# Designing a minibinder against an SH2 domain-containing protein

The target is an SH2 domain-containing protein from Alphaproteobacteria.

Target sequence: MCTVDSALQDDCISLVQRRDAEGAYLIRIGTLQTVVTISLRRTWGSRTAFRQSHAIKTPRQPCPNWSCAPEAETPGDALRKAIIGLTMHYRKAVGEGHSPAEEWLVPGN

Starting binder sequence: GELRRAKEELFRAWVREHGEMNRPAKYFWAMAAKTKDKKLARIYLREARKHARAARRLFEEFLKTPEGKEKLREILASQ

This is the structural model for those sequences.
Amino acid sequence: MCTVDSALQDDCISLVQRRDAEGAYLIRIGTLQTVVTISLRRTWGSRTAFRQSHAIKTPRQPCPNWSCAPEAETPGDALRKAIIGLTMHYRKAVGEGHSPAEEWLVPGN
Amino acid sequence: GELRRAKEELFRAWVREHGEMNRPAKYFWAMAAKTKDKKLARIYLREARKHARAARRLFEEFLKTPEGKEKLREILASQ
């Protein structure tokens, strides 16, 4: 089980603002300046859904990483899932020699 | 008949509860409609179908829960 506190300890993100009462978490990824907002809400079946203001599309990806299953059992698990979906692709692209670019972050519709 | 229609009504409500901004199937269908590159359009359509199927699988899991069964029964009772 992952808590909100532990989900936010990913060394690839910087916490800009934490709004626990609203279920909103404003972060930056790596060296990118764009603020990504992750919003959590309780949904049917005692699940927590998440929304992301941006998805990531690096040169390694044909498409942005919008999640097929934007939910998890708890708020901490949902937040971790959203963050990992972003940081995994960021780390892979940087690790393969691509320079981070703000254009990697694709805003939602 | 009635059961199938009730399930579809519930599915639409369930989709609304699971983040309208994260409806990737609609995103990829729109991208496919915009692109002139037929190879890229096929990639977008594949992604759209993948996301649509994933939403259905999650909904079927919800229907197995007591809450899912209760909500379906409520719709059937409201006929």

All structures and binding changes here are computational predictions, not observations.

## Around the target's A69, E71 and T43

Binder L58, in helix 3, rests against the target's A69. How does the L58R candidate compare with the starting design in predicted affinity?

It matches it closely, so the starting design remains the running best. The arginine keeps A69, forms a salt bridge with the target's E71 and hydrogen-bonds to the backbone of its C68. Exposed polar contacts compete with water, which may be why they add so little.

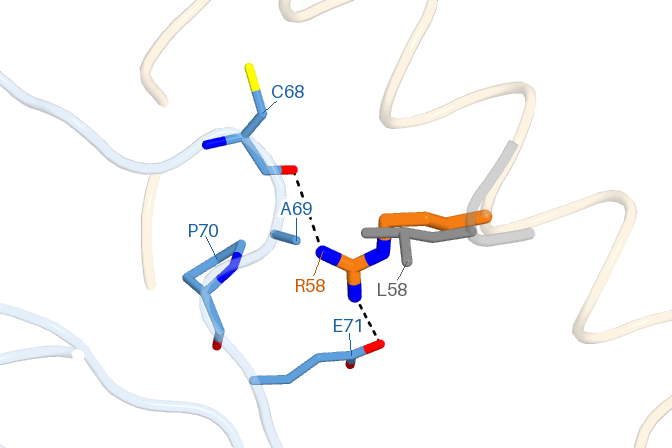
L58R beside target C68 to E71, with the old side chain gray, the new one orange and the target's residues blue. Each close-up shows one of several predicted models, with close polar atoms joined by dashes; the text follows the consensus of the predictions, so the two can differ.

The next candidate combines L58R with F11Y and H18S in helix 1. Binder F11 has no steady target contact, while H18 hydrogen-bonds to the target's T43 and E71. With these three mutations, would predicted binding stay the same?

No, it increases, and all three are carried forward. Y11 makes no steady contact either, S18 has a backbone hydrogen bond with T43, and R58 again pairs with E71. Since L58R alone changes little, the gain probably needs one or both helix 1 mutations.

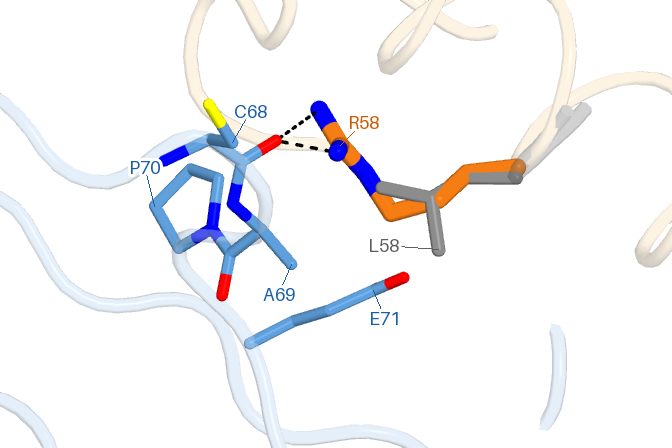
L58R with target C68, A69, P70 and E71.

## The target's W44 and C63

Binder L10 and F62 both lie against the target's W44, and R58 contacts its A69 and E71. Is the target expected to be bound less tightly after L10R, R58K and F62L?

Yes, far less tightly, and no reliable complex emerges. Adding a charge and removing a ring beside W44 may spoil its hydrophobic surroundings, but the mutations cannot be judged separately here.

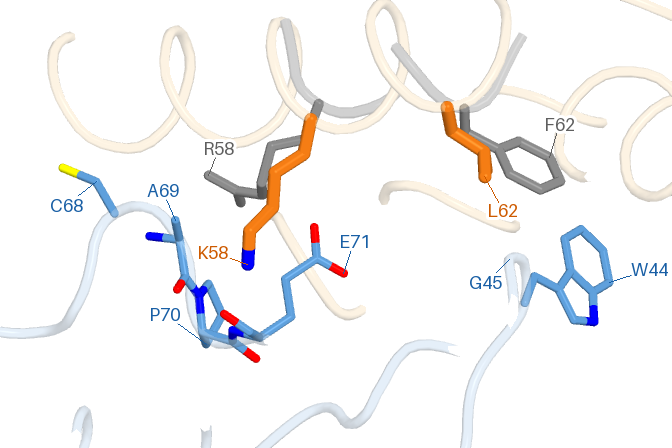
R58K and F62L laid onto the earlier design's pose, near target W44, G45 and C68 to E71.

Binder Y44, in helix 3, touches the target's C63. Would ordering Y44H give a better predicted binder?

No, a much worse one, with no dependable placement on the target. Histidine is smaller and more polar than tyrosine, so it may cover C63 poorly or support the binder's own fold less well.

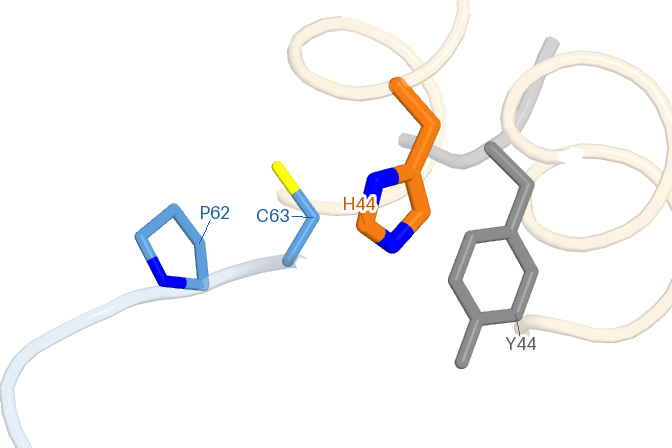
Y44H beside target P62 and C63.

Now take L10Q, E17R and Y44K. Binder L10 and E17 touch the target's W44, E17 also has a backbone hydrogen bond with its T43, and Y44 meets its C63. How does this candidate's modelled affinity compare with the running best?

It falls far short, and its position on the target is uncertain. Losing the tyrosine again is a plausible cause, though a polar residue at 10 or the charge reversal at 17 could also matter.

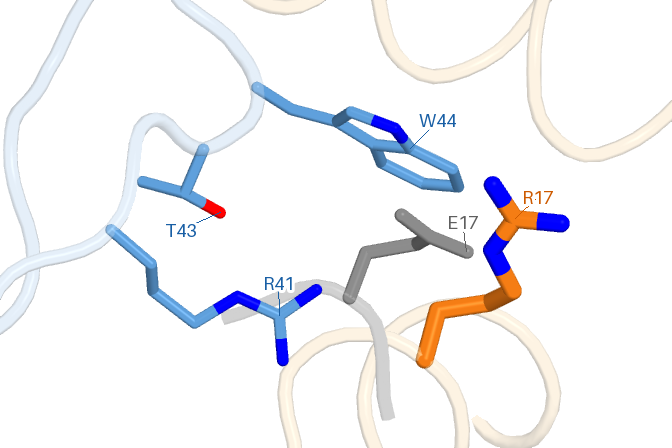
E17R laid onto the earlier design's pose, near target R41, T43 and W44.

## From the target's R41 to its C-terminus

Binder E17 sits in helix 1, against the target's T43 and W44. If E17Q were the only difference, would computed binding remain the same?

No, it rises, and E17Q joins the running best. Q17 lies against both residues, hydrogen-bonds to the W44 backbone and has a backbone hydrogen bond with target R41. Unlike a charged glutamate, its amide can donate to a backbone carbonyl, which probably helps. Elsewhere, binder R23 gains contact with target R51 and N109, and binder F62 with target G45.

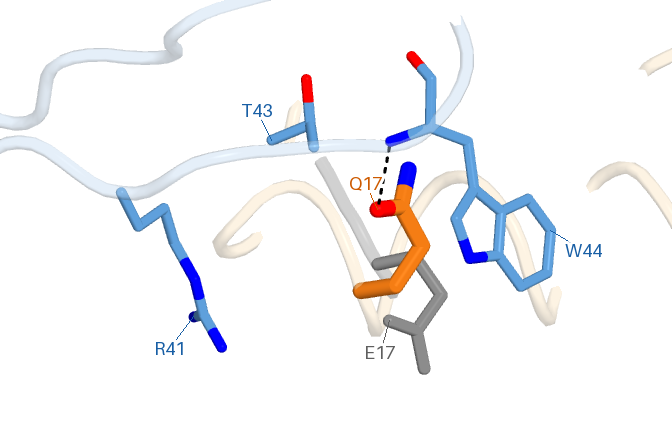
E17Q with target R41, T43 and W44.

Binder R16 grazes the target's R41, R58 pairs with its E71, and K71 leans on its W44. Will R16K, R58K and K71R loosen the predicted binding?

Yes, greatly, leaving no trustworthy complex. Every charge is preserved, so side-chain shape and reach seem to matter, but the contacts do not single out a cause.

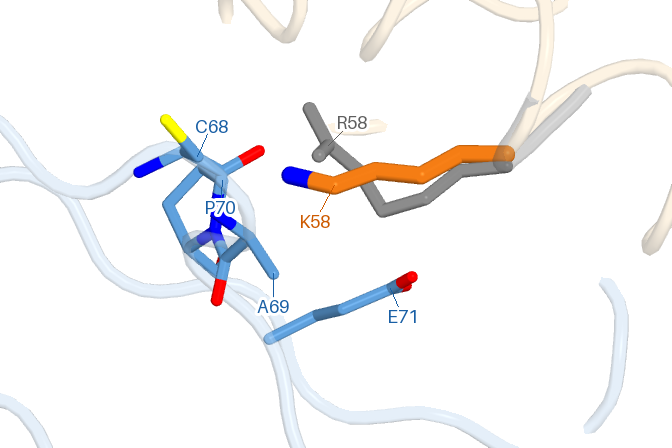
R58K laid onto the earlier design's pose, near target C68 to E71.

In helix 2, binder R23 touches the target's R51 and hydrogen-bonds to its N109, while Y27 covers its P64, W66 and N109. Binder K71 meets target W44. Would R23P, Y27W and K71Y make a better binder in the model?

No, a far worse one. W27 keeps P64 and W66 and reaches target V106 to G108, and Y71 stays on W44. However, P23 has no steady contact, binder A13 leaves W44, and Q17 loses its hydrogen bonds. The mutations may together shift the binder, gaining contacts at one edge at the expense of another.

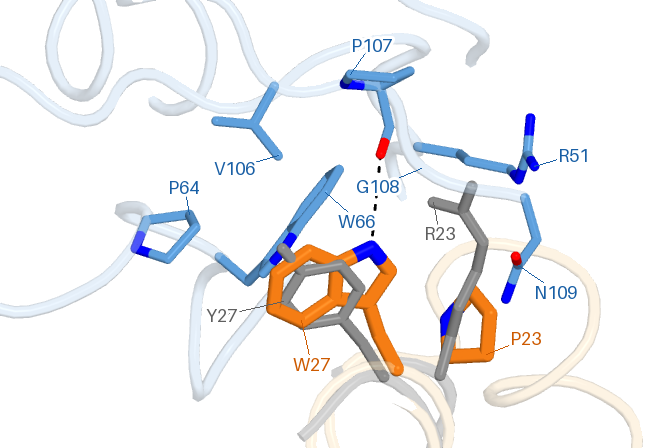
Y27W and R23P with target R51, P64, W66 and V106 to N109.

Binder Q17 contacts the target's R41, T43 and W44. How does Q17T measure up to the running best in predicted affinity?

It lies far below it. Threonine retains the R41 backbone bond and touches W44, but loses the T43 packing and the bond to the W44 backbone, probably because it is too short. Binder S18 gains a hydrogen bond to T43, while binder A13 and F62 part from target W44 and G45, respectively.

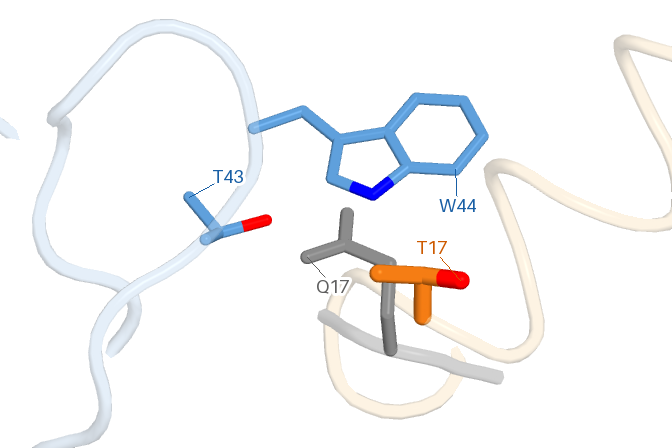
Q17T beside target T43 and W44.

Binder R23 lies by the target's R51 and N109, F28 spans its C63, P64 and W66, and E47 touches its C63. With R23E, F28W and E47F, would modelled binding hold steady?

No, it drops sharply, and no convincing arrangement is found. Glutamate might seem a natural partner for R51, but any benefit is hidden. Larger rings could crowd C63, or the loss of R23 could be costly.

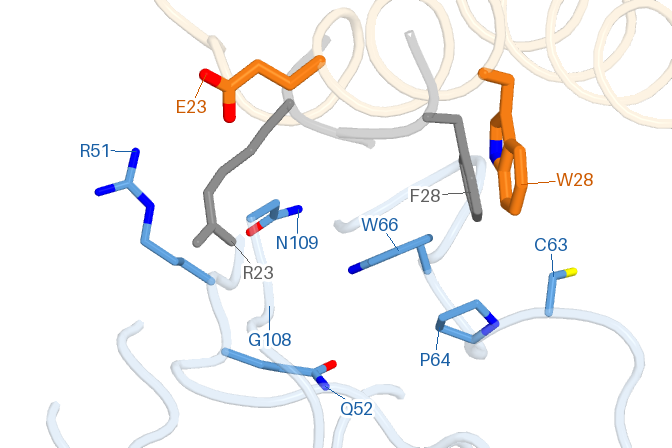
F28W and R23E with target R51, Q52, C63, P64, W66, G108 and N109.

## The residues surrounding the target's W44

Binder Q17 hydrogen-bonds with the target's R41 and W44 and rests on its T43. Is the target predicted to be held less tightly after Q17W?

Yes, much less tightly. Tryptophan still touches T43 and W44 but makes neither hydrogen bond. Binder A13 and K71 lose W44, and F62 loses target G45, despite a new salt bridge between binder E20 and target R51. Bulk appears to be a poor substitute for a well-placed amide.

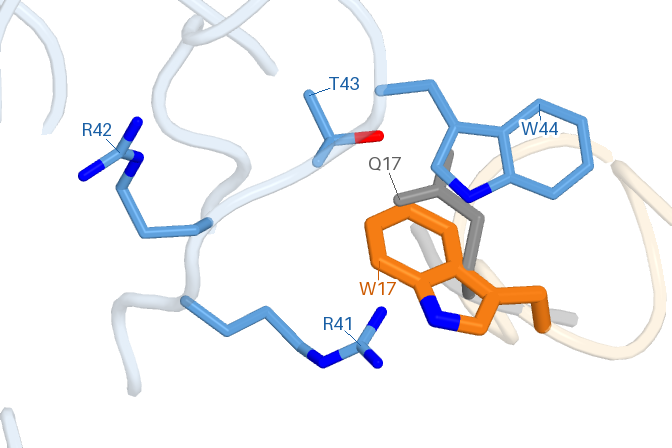
Q17W with target R41 to W44.

Binder I43 only brushes the target's C63. In helix 4, binder E67 and K71 flank the target's W44, and E67 hydrogen-bonds to the backbone of its G45. Would ordering I43V, E67Q and K71M improve on the running best, according to the predictions?

No, the candidate is far worse, with no well-defined complex. Neutralizing both helix 4 residues might unsettle their arrangement around W44, but no mutation is isolated.

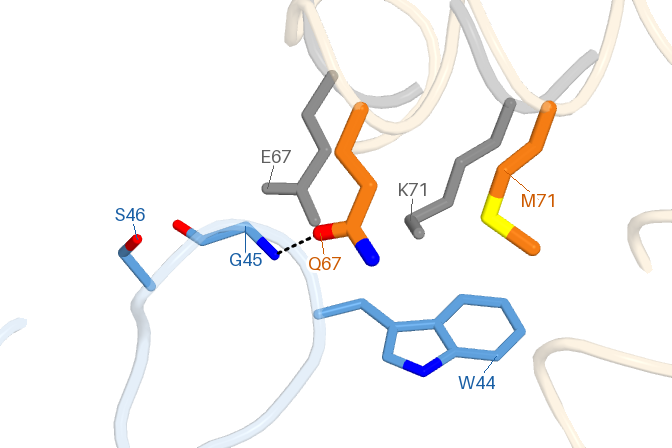
E67Q and K71M near target W44, G45 and S46.

Binder F62, in helix 3, covers the target's W44 and G45. Where does F62L stand against the running best in computed affinity?

It falls well short, by a large margin. Leucine keeps W44 but misses G45. Binder F59 gains W44 and Y27 gains target V106, yet A13 loses W44, and Q17 loses its T43 packing and W44 backbone bond. The broad, flat phenylalanine ring probably helps seat W44 for its other partners.

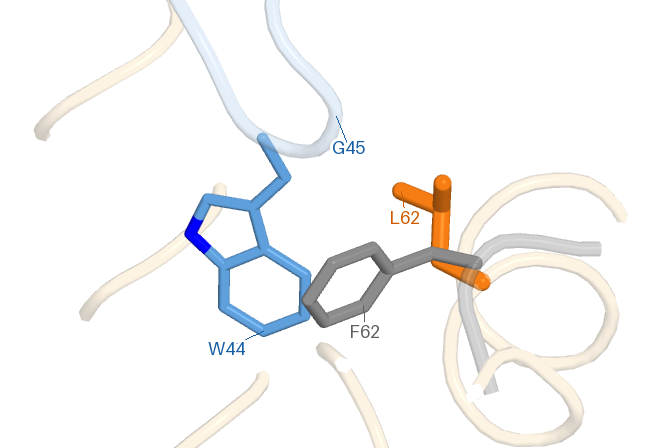
F62L beside target W44 and G45.

## The target's W66 loop and its neighbors

Binder H51, in helix 3, lies on the target's W66 and C68. If H51Y were the only change, would predicted binding be unaltered?

No, it strengthens, and H51Y is carried forward. Tyrosine keeps both contacts, adds target S67 and hydrogen-bonds to the W66 backbone. Its longer, hydroxyl-tipped ring likely suits a loop that offers both nonpolar surface and exposed backbone.

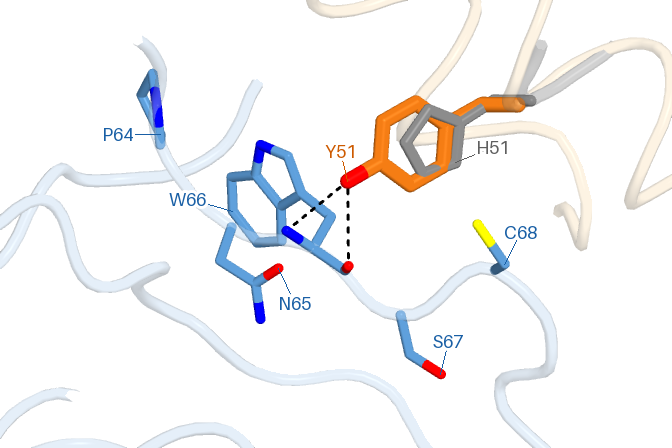
H51Y with target P64 to C68.

Binder R23 hydrogen-bonds to the target's N109 and rests against its R51, despite their shared positive charge. Does R23N weaken binding in the model?

Yes, it does. N23 makes no steady target contact, although binder N22 now touches R51 and R58 bonds to the target's C68 backbone. Arginine's reach to N109, the target's last residue, seems to outweigh any repulsion.

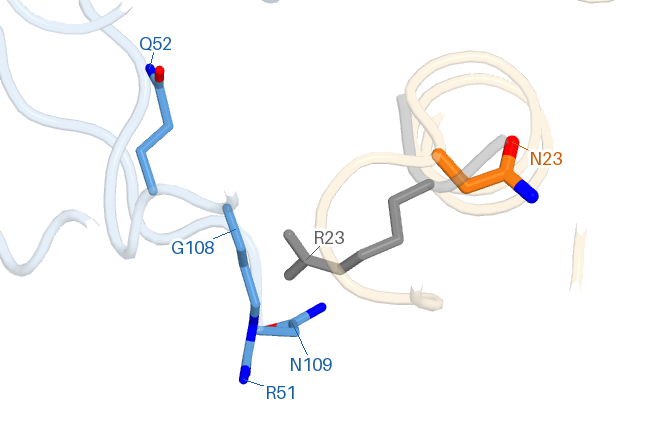
R23N near target R51, Q52, G108 and N109.

Consider R23Y, E47D and F62I. Binder R23 contacts the target's R51 and N109, E47 its C63, and F62 its W44 and G45. Would this order deliver a better predicted binder?

No, a much poorer one that cannot be placed reliably. This fits the losses seen when R23 or F62 is replaced alone, and leaves the effect of E47D unknown.

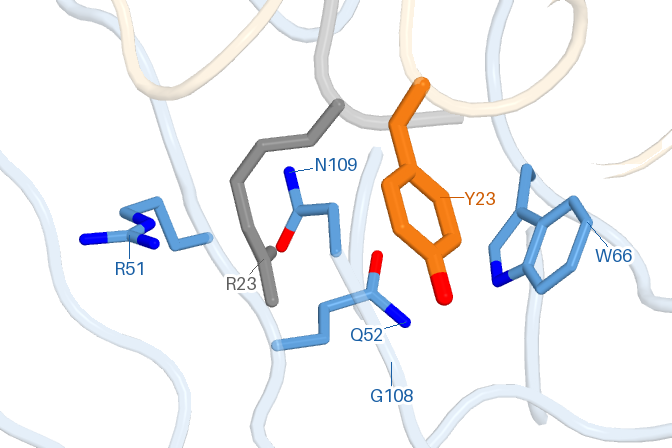
R23Y near target R51, Q52, W66, G108 and N109.

Binder Y27 sits against the target's P64 and W66. How does Y27F compare with the running best in expected affinity?

It is far weaker, with no credible bound structure. Only a hydroxyl is removed, and Y27 shows no hydrogen bond to the target in the running best, so the contacts do not explain the loss.

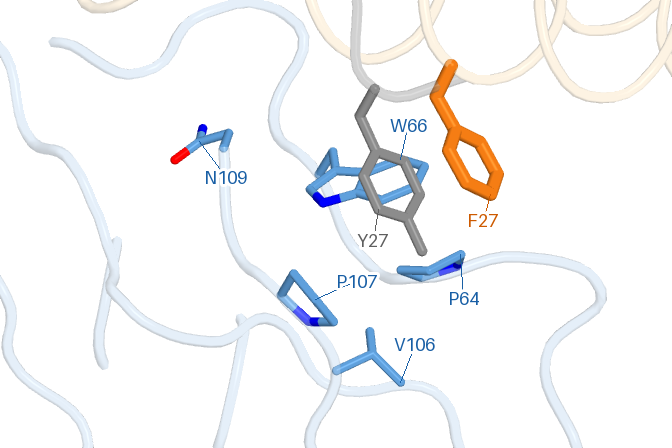
Y27F with target P64, W66, V106, P107 and N109.

Binder W14 and K71 both touch the target's W44, while K26 barely reaches its N109. With W14I, K26I and K71Y, would computed binding remain the same?

No, it decreases greatly, and the binding geometry is unresolved. Removing the large W14 ring may leave a gap beside W44, though the other mutations could contribute.

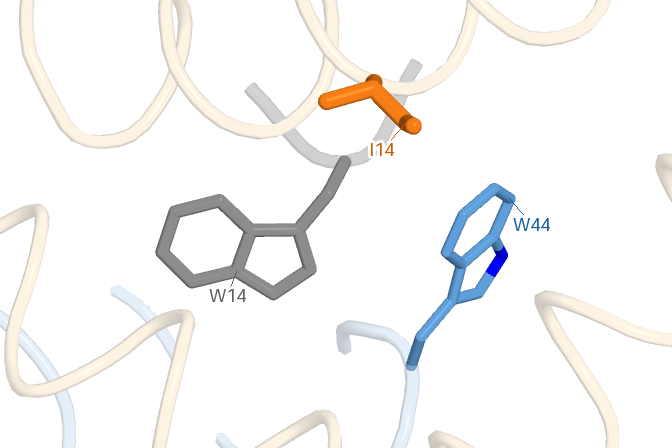
W14I laid onto the earlier design's pose, beside target W44.

## What this target wants from a binder

The best design overall carries F11Y, E17Q, H18S, H51Y and L58R. It is predicted to bind far better than the starting design, with a confidently modelled interface.

Final binder sequence: GELRRAKEELYRAWVRQSGEMNRPAKYFWAMAAKTKDKKLARIYLREARKYARAARRRFEEFLKTPEGKEKLREILASQ

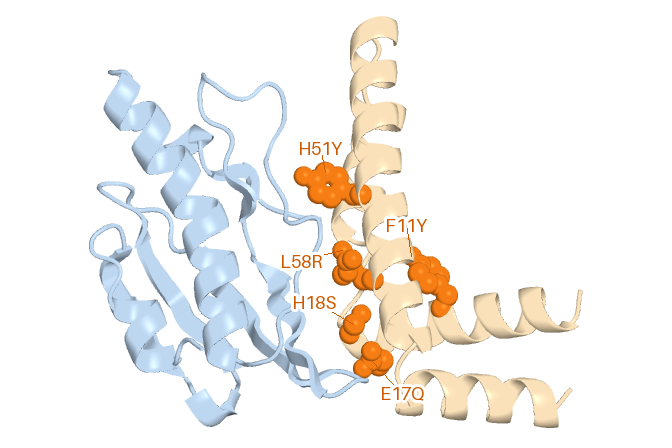
The whole final complex, with the target pale blue, the binder pale orange and the side chains that differ from the start as orange spheres.

The predictions favor a binder that fits closely around the target's two tryptophans, W44 and W66. Binder L10, A13, W14, Q17, F62, E67 and K71 surround W44. The clearest preferences here are for an aromatic ring at 62 and for glutamine at 17, whose neutral amide reaches the target's backbone.

Along the target's C63 to C68 loop, the predictions favor binder tyrosines at 27, 44 and 51, with Y51 adding a backbone hydrogen bond. Binder P24, F28, E47 and A54 complete this surface, but are not tested individually. At the edges, a long arginine at binder position 23 is favored for reaching target N109. Binder R58 pairs with target E71, though its mutation improves the prediction only in a candidate that also has Y11 and S18.

The predictions argue against shrinking binder residues 23, 44 or 62, putting a short or bulky side chain at 17, or removing the hydroxyl at 27. Even conservative mutations can be costly here, and new peripheral contacts do not appear to compensate for disturbing the fit around the target's W44.